# Design review: a minibinder against a probable histidinol-phosphatase

A loop arginine, paired with aspartates from the binder, was the landmark of this site on the probable histidinol-phosphatase of Clostridium acetobutylicum. The binder was a 63-residue helical miniprotein that faced the site with its first and second helices. Binding was never measured; all structures and outcomes here were computed predictions.

Target sequence: MVFDTHLHTLFSTDSKMNIEEAIDAGEKKNLGIIITEHIDLNYPVKGEFVFDIDKYFKEYNKYRSNKVLLGVEIGMGEEIKEQNKSINDKYEFDYVLGSIHLLNGLDLYEKTIYKSSPKKEVFEMYFKTMLACLRCHEYIDSLAHIDYISRYAAYHDGEIYYNEYSDYIDEVLKFIVDREIVIEINTRRLNKKEVCENLMPIYKRYSELGGRFVTIGSDSHYKDSIGLNFKNALKMAENCNLKPVFFEKRLMKYA

Starting binder: MKSKYQLRDELGDVEQDFRQSGFIDTPEGKALFDKITDAQLEDKTAEFAAEAIEELREYEKEN

The two are predicted to dock like this:
């Protein structure tokens, strides 16, 4: 069974989808789901993008099944590496997804990042930050949306072209292959053929370097987004010889 | 009613559509895109977001 391994419900600051909506949407599309609420401990606005993990398990454990799994999306940061490790070690998540949401302490959504510096400089720093964070978050099961910066980059052309950043991207990909960290195919932008084509070389390179598996996640914040663009993501995985997987109790499972 | 963070999440998708549809290359689209960017710098995002979303969706229907 294919899983949507990346979605947000009421414990995430930016979502109002309840878990029952998420479960129903997954069932209608014949998908398993993994709940991956935000925890970004270094988010610059206090109290935002964090949640009470004890309450999360208390309220959601009754839904936990072979088709509904409980994970977390951890915002990685060198300055919070010990706190993130403690969360990973203390709680019985099925799946731990590691993300880059901040650049130099700023939410990648913030347009000031892009107005103050040219694309090449900012995108190089994004991949350097990603590698630095991975080095102190080796316990994660999967690296989230490698293309997250393209979602918000305020440049005329905000897309990642593999050949322009290959040295930086390859260092990230080599590291996650060496540490057996899976890479996510995030489906959020895959409604556009050009985006699929631009991202394909990254996933092909992951395969060339010895990567064999991907997770597939919609990053849904409402029920209609669950499973969105999965046909394109599954085609990308097949074309790159990458097998879709999910995680249950921190163990990789085949789709 | 959407929170400011839910609205910002939706705007990420809208900004991608601005670029991919070609709306950003029109004078009207560029003006709206710059308005969103300036509103974010001034912490006025919610004030302009609804207008920008409506204008983009209208452009998409016609193009």
């Amino acid at each position: 069974m294919v899983f949507d391994t990346h979605l947000h419900t009421l414990f995430s600051t930016d979502s109002k989808m309840n878990i029952e909506e998420a479960i129903d949407a997954g069932e209608k599309k014949n998908l398993g789901i993994i709940i991956t609420e935000h925890i970004d401990l270094n988010y610059p606005v206090k109290g935002e993008f964090v949640f009470d993990i004890d309450k999360y398990f208390k309220e959601y454990n009754k839904y936990r099944s072979n088709k509904v799994l409980l994970g977390v999306e951890i915002g990685m940061g060198e300055e919070i590496k010990e706190q993130n490790k403690s969360i990973n070690d203390k709680y019985e998540f099925d799946y731990v997804l590691g993300s880059i949401h901040l650049l130099n302490g700023l939410d990648l959504y913030e347009k000031t990042i892009y107005k103050s510096s040219p694309k090449k400089e900012v995108f190089e720093m994004y991949f350097k930050t990603m590698l630095a964070c991975l080095r102190c978050h080796e316990y994660i099961d999967s690296l989230a949306h490698i293309d997250y910066i393209s979602r918000y980059a305020a440049y005329h052309d905000g897309e990642i072209y593999y050949n322009e950043y290959s040295d930086y991207i390859d260092e990230v990909l080599k590291f996650i292959v060496d540490r057996e960290i899976v890479i996510e195919i995030n489906t959020r932008r895959l409604n556009k053929k050009e985006v699929c084509e631009n991202l394909m070389p990254i996933y092909k390179r992951y395969s060339e370097l010895g990567g064999r598996f991907v997770t597939i996640g919609s990053d849904s914040h409402y029920k209609d987004s669950i499973g969105l663009n999965f046909k394109n993501a599954l085609k990308m995985a097949e074309n790159c010889n990458l097998k879709p997987v999910f995680f249950e109790k921190r163990l990789m499972k085949y789709a | 009613m959407k929170s400011k963070y839910q609205l910002r999440d939706e705007l990420g998708d809208v900004e991608q559509d601005f670029r991919q549809s070609g709306f950003i290359d029109t004078p009207e689209g560029k003006a709206l895109f710059d308005k969103i960017t300036d509103a974010q710098l001034e912490d006025k995002t919610a004030e302009f977001a609804a207008e920008a979303i409506e204008e983009l969706r209208e452009y998409e229907k016609e193009n």

Binder helix 1 met that arginine, target Arg188, along with target Arg189 and Lys192. Helix 2 lay against the target stretch from Tyr109 to Lys115. Each variant was built on the best design so far.

## 1. L11R

Taken alone, L11R was predicted to bind less tightly than the starting design. Binder Leu11, in helix 1, had only grazed target Tyr109, yet with arginine the binder could not be placed reliably. A long, charged side chain may have fitted poorly there, and leucine stayed.

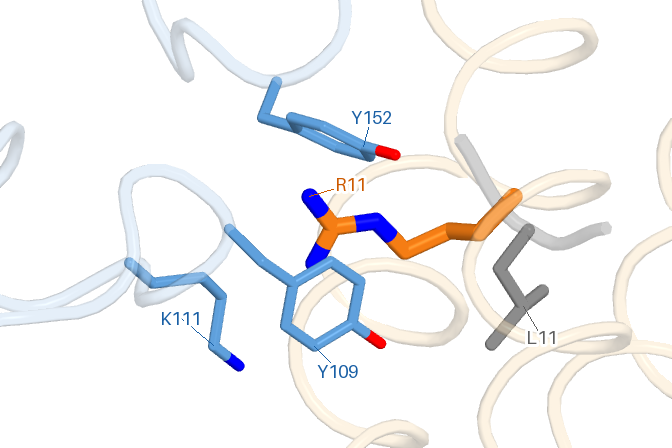
L11R near target Tyr109, Lys111 and Tyr152, with the old side chain gray, the new one orange and target residues blue. These views use one predicted model apiece and draw its polar contacts as dashes; only those that persist from model to model count as bonds in the text.

## 2. Q6E and Q40G

Given Q6E and Q40G, predicted binding dropped. Binder Gln6 in helix 1 had rested against target Asp14 and Lys16, while Gln40 in helix 2 had hydrogen-bonded to target Tyr109. The variant had no dependable pose and was discarded. Repulsion from target Asp14, the missing amide at binder position 40 or a helix loosened by glycine could each have contributed.

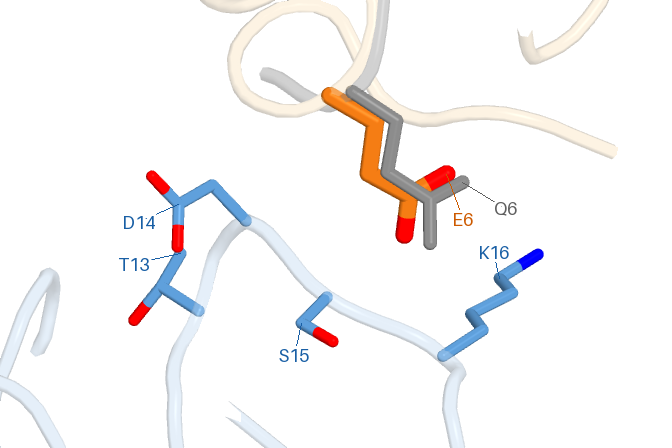
Q6E beside target Thr13, Asp14, Ser15 and Lys16.

## 3. D38E

The predicted effect of D38E was neither stronger nor weaker binding. Binder Asp38 in helix 2 had formed a salt bridge with target Lys115, whereas the longer glutamate found no lasting partner. That bridge apparently mattered little, and the starting design was retained.

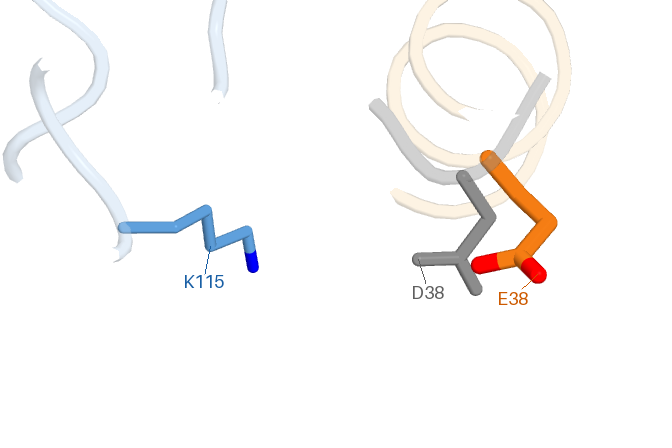
D38E with target Lys115.

## 4. Q16D

The Q16D variant was expected to bind more strongly than the starting design. Binder Gln16 in helix 1 had hydrogen-bonded to target Arg189; aspartate formed salt bridges with target Arg189 and Lys192. This attraction presumably outweighed the like charge of nearby target Glu159.

Elsewhere, binder Gln20 gained a hydrogen bond to target Glu159, and binder Ile24 and Phe33 settled against target His156 and Ala154, respectively. Binder Arg8 lost its bridge to target Asp107. The variant became the best design so far.

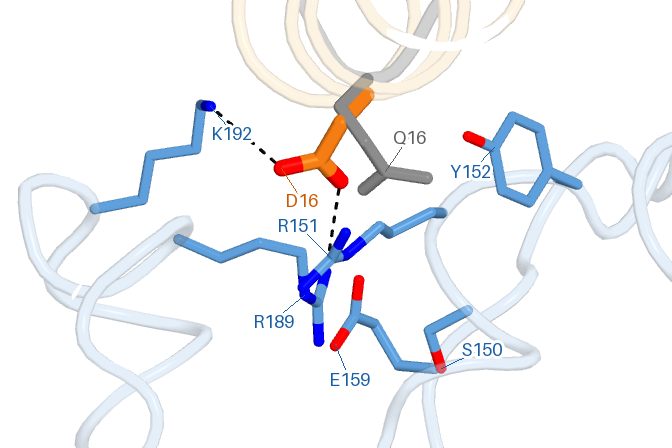
Q16D among target Arg151, Glu159, Arg189 and Lys192.

## 5. S3P and T37G

Together, S3P and T37G were predicted to make binding far weaker. Binder Ser3, in a loop, had brushed target Thr13, and Thr37 in helix 2 had packed against target Lys111 and Ala154. No convincing complex emerged, and neither mutation was kept. Glycine may have cost packing and helix stability, though proline's constrained backbone could also have been responsible.

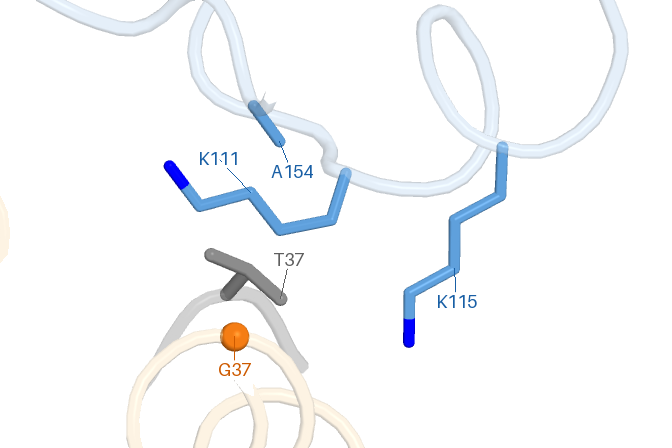
T37G near target Lys111, Lys115 and Ala154.

## 6. Y5M and D38Q

With Y5M and D38Q, modelled binding fell. Binder Tyr5 in helix 1 had nestled among target Thr13, Asp14, Tyr43, Glu48 and Phe49; methionine reached all but Tyr43. Binder position 38 had no stable contact before or after. Binder Arg8 switched from target Glu110 to Asp107, and binder Phe33 left target Ala154. Losing the aromatic ring seemed the likelier cause, although it was not tested alone. Both mutations were dropped.

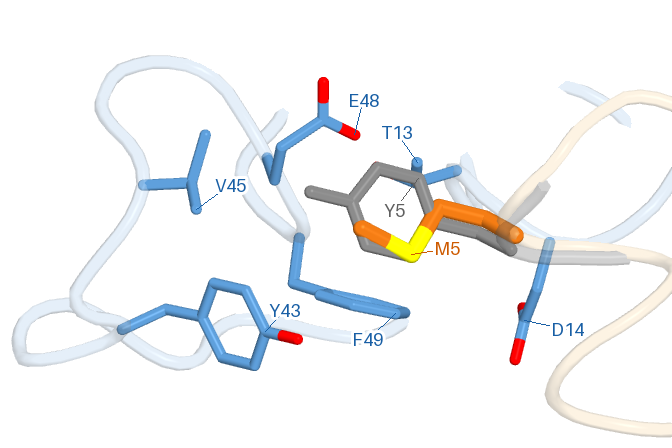
Y5M among target Thr13, Asp14, Tyr43, Glu48 and Phe49.

## 7. D25Y

The predicted effect of D25Y was weaker binding. Asp25, in a binder loop, had hydrogen-bonded to target His156. Tyrosine lay against that histidine and bonded to its backbone, so the contacts did not explain the decline. The mutation was set aside.

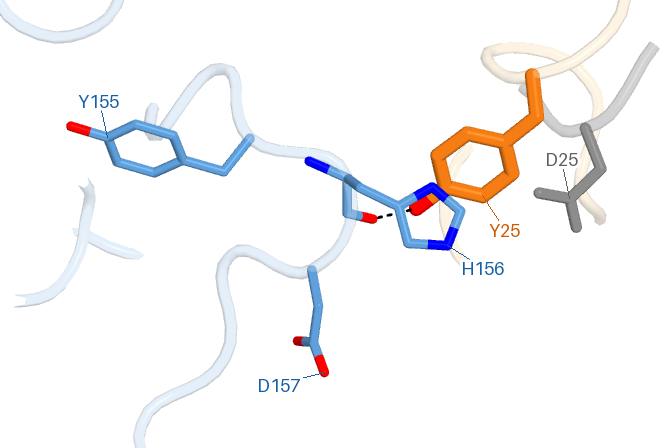
D25Y beside target Tyr155, His156 and Asp157.

## 8. R19L

The R19L variant was expected to bind far more weakly than the best design so far. Binder Arg19 in helix 1 had hydrogen-bonded to the backbone of target Ser150 and Ala153. With leucine, whose side chain cannot donate such bonds, the binder's placement became uncertain. Arginine probably anchored the helix to backbone carbonyls, and it was retained.

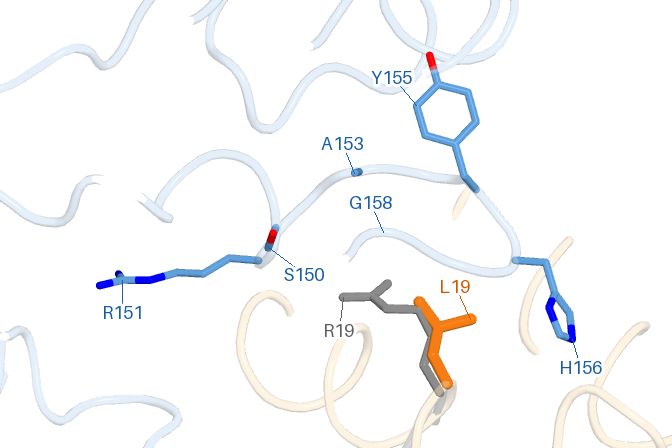
R19L, overlaid on the earlier design's pose, near target Ser150, Arg151, Ala153 and Tyr155.

## 9. F33Y and E60M

Taken together, F33Y and E60M were predicted to make binding far tighter. Binder position 33 in helix 2 leaned on target Ala154 with either ring, and position 60 in helix 3 had no persistent contact either way.

Binder Ser21 gained a hydrogen bond to target Lys192, and binder Lys44 a salt bridge to target Glu110. Meanwhile binder Asp16 lost its bridge to target Lys192, and binder Arg19 its bond to target Ala153. These shifts did not clearly explain so large a gain, and neither mutation could be credited alone. Both were carried forward.

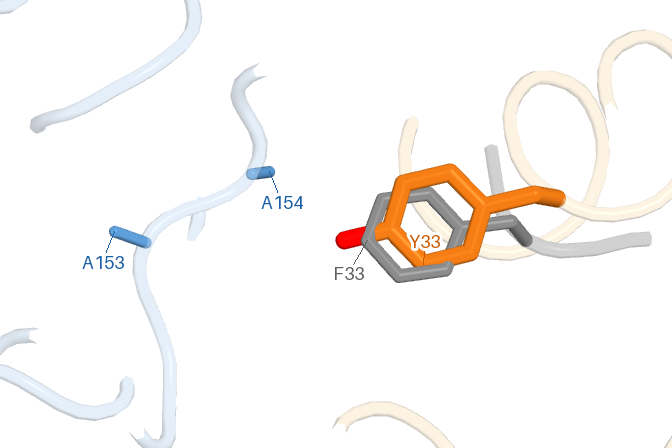
F33Y beside target Ala153 and Ala154.

## 10. S3T and K44M

Given S3T and K44M, computed binding stayed level. Both sat in binder loops. Thr3, like serine, only skimmed target Thr13, while Met44 traded the salt bridge with target Glu110 for packing against target Tyr109. Binder Arg8 also lost its bridge to that glutamate but hydrogen-bonded to target Tyr43, and binder Gln6 bonded to the backbone of target Ser15. Gains may have offset losses, and the pair was not adopted.

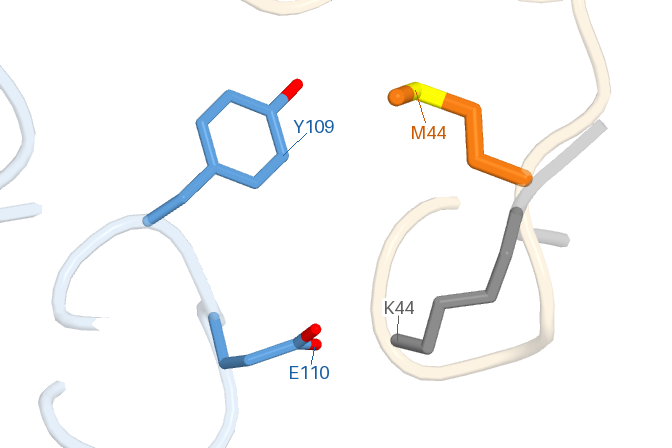
K44M near target Tyr109 and Glu110.

## 11. D9Q

The computed effect of D9Q was little change in binding. Binder Asp9 in helix 1 had bridged to target Arg188 while sitting close to the negative target Asp14. Glutamine hydrogen-bonded to both and to target His221. Removing the charge plausibly removed attraction and repulsion alike, and aspartate stayed.

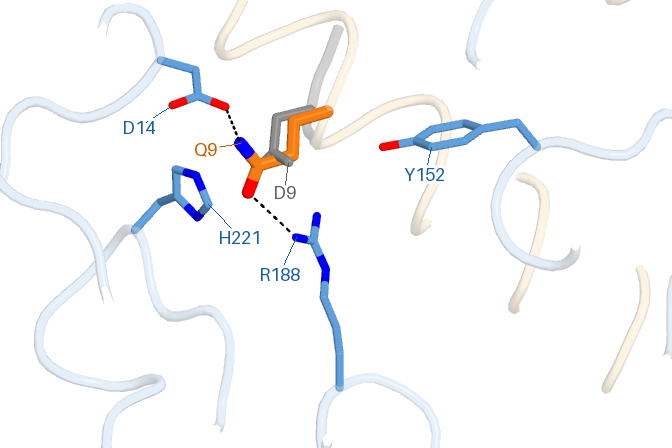
D9Q among target Asp14, Tyr152, Arg188 and His221.

## 12. D25N and E58K

The variant with D25N and E58K was expected to bind more strongly than the best design so far. In the binder loop, Asn25 gave up aspartate's hydrogen bond to target His156; position 58 in helix 3 had no regular target partner before or after. Binder Lys30 now rested on that histidine, binder Asp16 regained its bridge to target Lys192, and binder Arg19 again bonded to the backbone of target Ala153. Binder Ser21 lost its bond to target Lys192. The benefit appeared indirect and could not be assigned to either mutation. Both were kept.

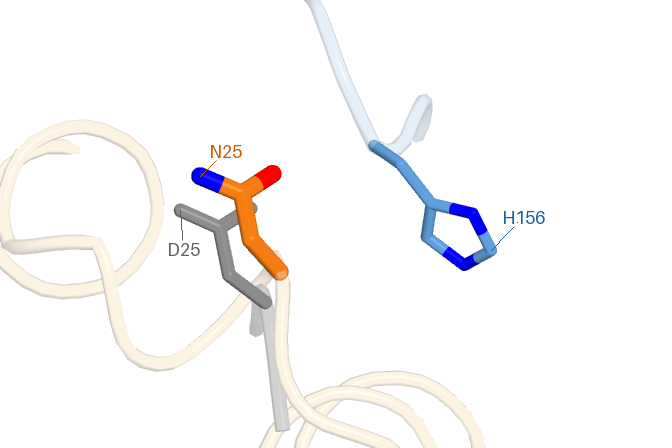
D25N with target His156.

## 13. K30T and Y33W

With K30T and Y33W, both in helix 2, the binder was predicted to hold about as tightly as before. Thr30 largely withdrew from target His156. Binder Tyr33 had by now acquired a hydrogen bond to the backbone of target Ala153; tryptophan lacked it but spread across target Ala154, Tyr155 and His156. Binder Arg19 shifted a backbone bond from target Arg151 to Tyr155, and binder Asp16 lost its bridge to target Lys192. Broader ring packing perhaps balanced the losses. The pair was not taken forward.

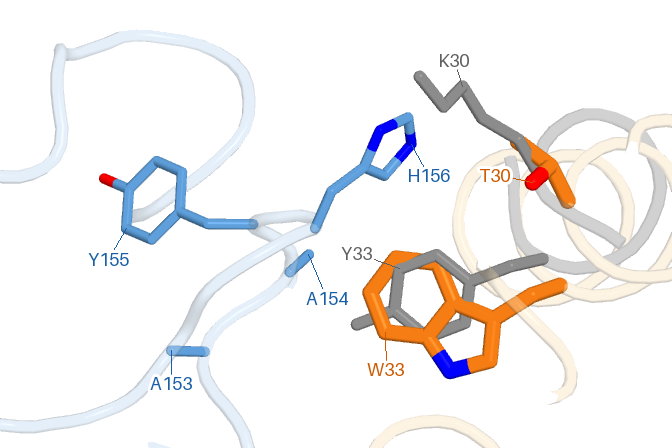
Y33W and K30T beside target Ala153, Ala154, Tyr155 and His156.

## 14. R8V

Given R8V, predicted binding dropped sharply. Valine in helix 1 still touched target Tyr109 but could not replace arginine's salt bridge with target Glu110. Despite new hydrogen bonds elsewhere, binder Tyr5, Arg19 and Lys30 lost contacts with target Tyr43, Arg151 and His156, respectively. Variant 10 had lost the same bridge without a net penalty, so arginine's reach or valine's poor fit to a helix may also have mattered. Arginine was retained.

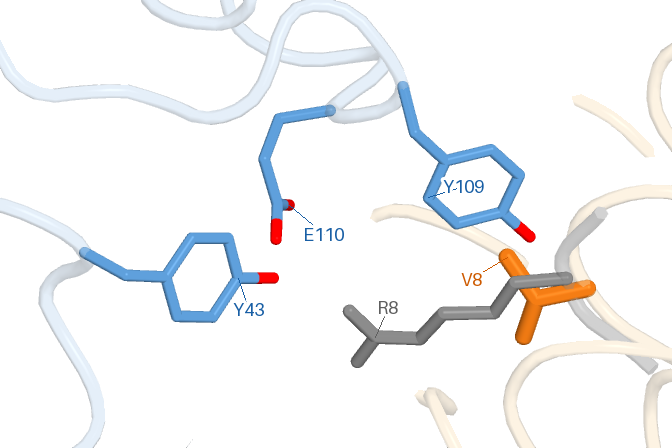
R8V near target Tyr43, Tyr109 and Glu110.

## 15. E15I and D17E

The predicted effect of E15I and D17E was much weaker binding. In helix 1, binder Glu15 had paired with target Lys111, and binder Asp17 with target Lys192. Both salt bridges vanished, even though Glu17 kept the charge. Target Lys192 also lost its bridge to binder Asp16 and its packing with binder Gln20. New hydrogen bonds elsewhere apparently could not compensate. The pair was rejected, with each mutation's share unresolved.

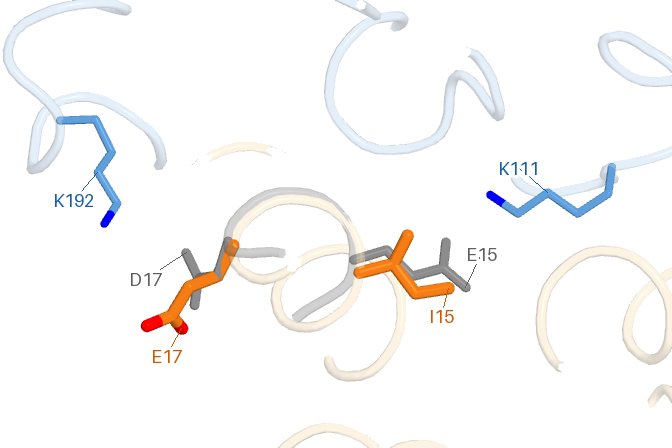
E15I and D17E with target Lys111 and Lys192.

## 16. D9N and E42D

The variant with D9N and E42D was expected to bind on par with the best design so far. Binder Asn9 lost aspartate's links to target Arg188 but hydrogen-bonded to target Asp14, suggesting a trade like that of D9Q. Binder position 42 in helix 2 made no sustained contact either way, and binder Tyr5 slipped off target Tyr43. Neither mutation was kept.

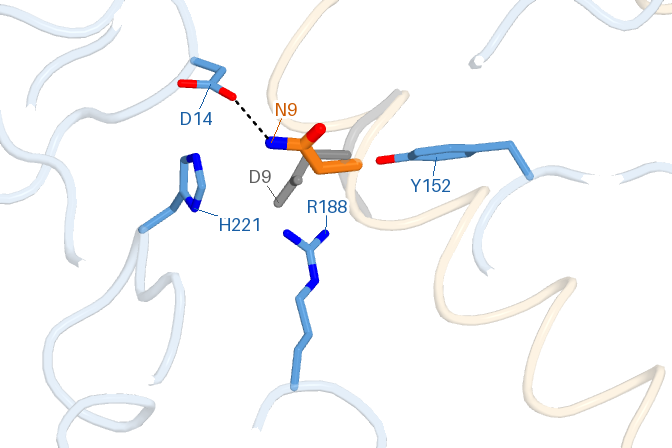
D9N among target Asp14, Tyr152, Arg188 and His221.

## The resulting design

Variant 12 was the best overall, carrying Q16D, D25N, F33Y, E58K and E60M. It was predicted to bind far better than the start, with a confidently modelled interface.

Final binder: MKSKYQLRDELGDVEDDFRQSGFINTPEGKALYDKITDAQLEDKTAEFAAEAIEELRKYMKEN

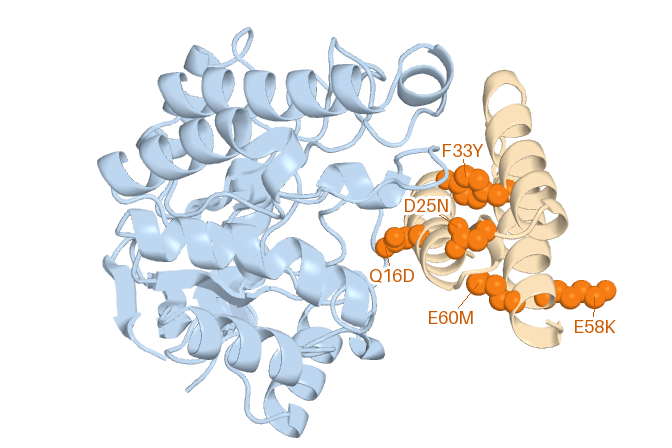
The final complex, with the target pale blue, the binder pale orange and side chains that differ from the start as orange spheres.

## What the target wanted

The predictions favored an acidic face on binder helix 1: Asp13 against target Arg188, Glu15 against target Lys111, and Asp16 and Asp17 at the patch formed by target Arg189 and Lys192. Q16D was the only improvement isolated to one mutation. They also favored binder Arg8 near target Tyr109 and Glu110, and binder Arg19 donating hydrogen bonds to the target backbone. Aromatic rings appeared to suit binder position 5, beside target Tyr43 and Phe49, and position 33, over target Ala154. Binder position 9 accepted an acid or an amide, and position 38 either acid.

The predictions disfavored aliphatic replacements for either arginine, arginine at binder position 11 and tyrosine at 25. Glycine in helix 2 and changes to binder Glu15 and Asp17 also looked worth avoiding, though that evidence came only from paired mutations.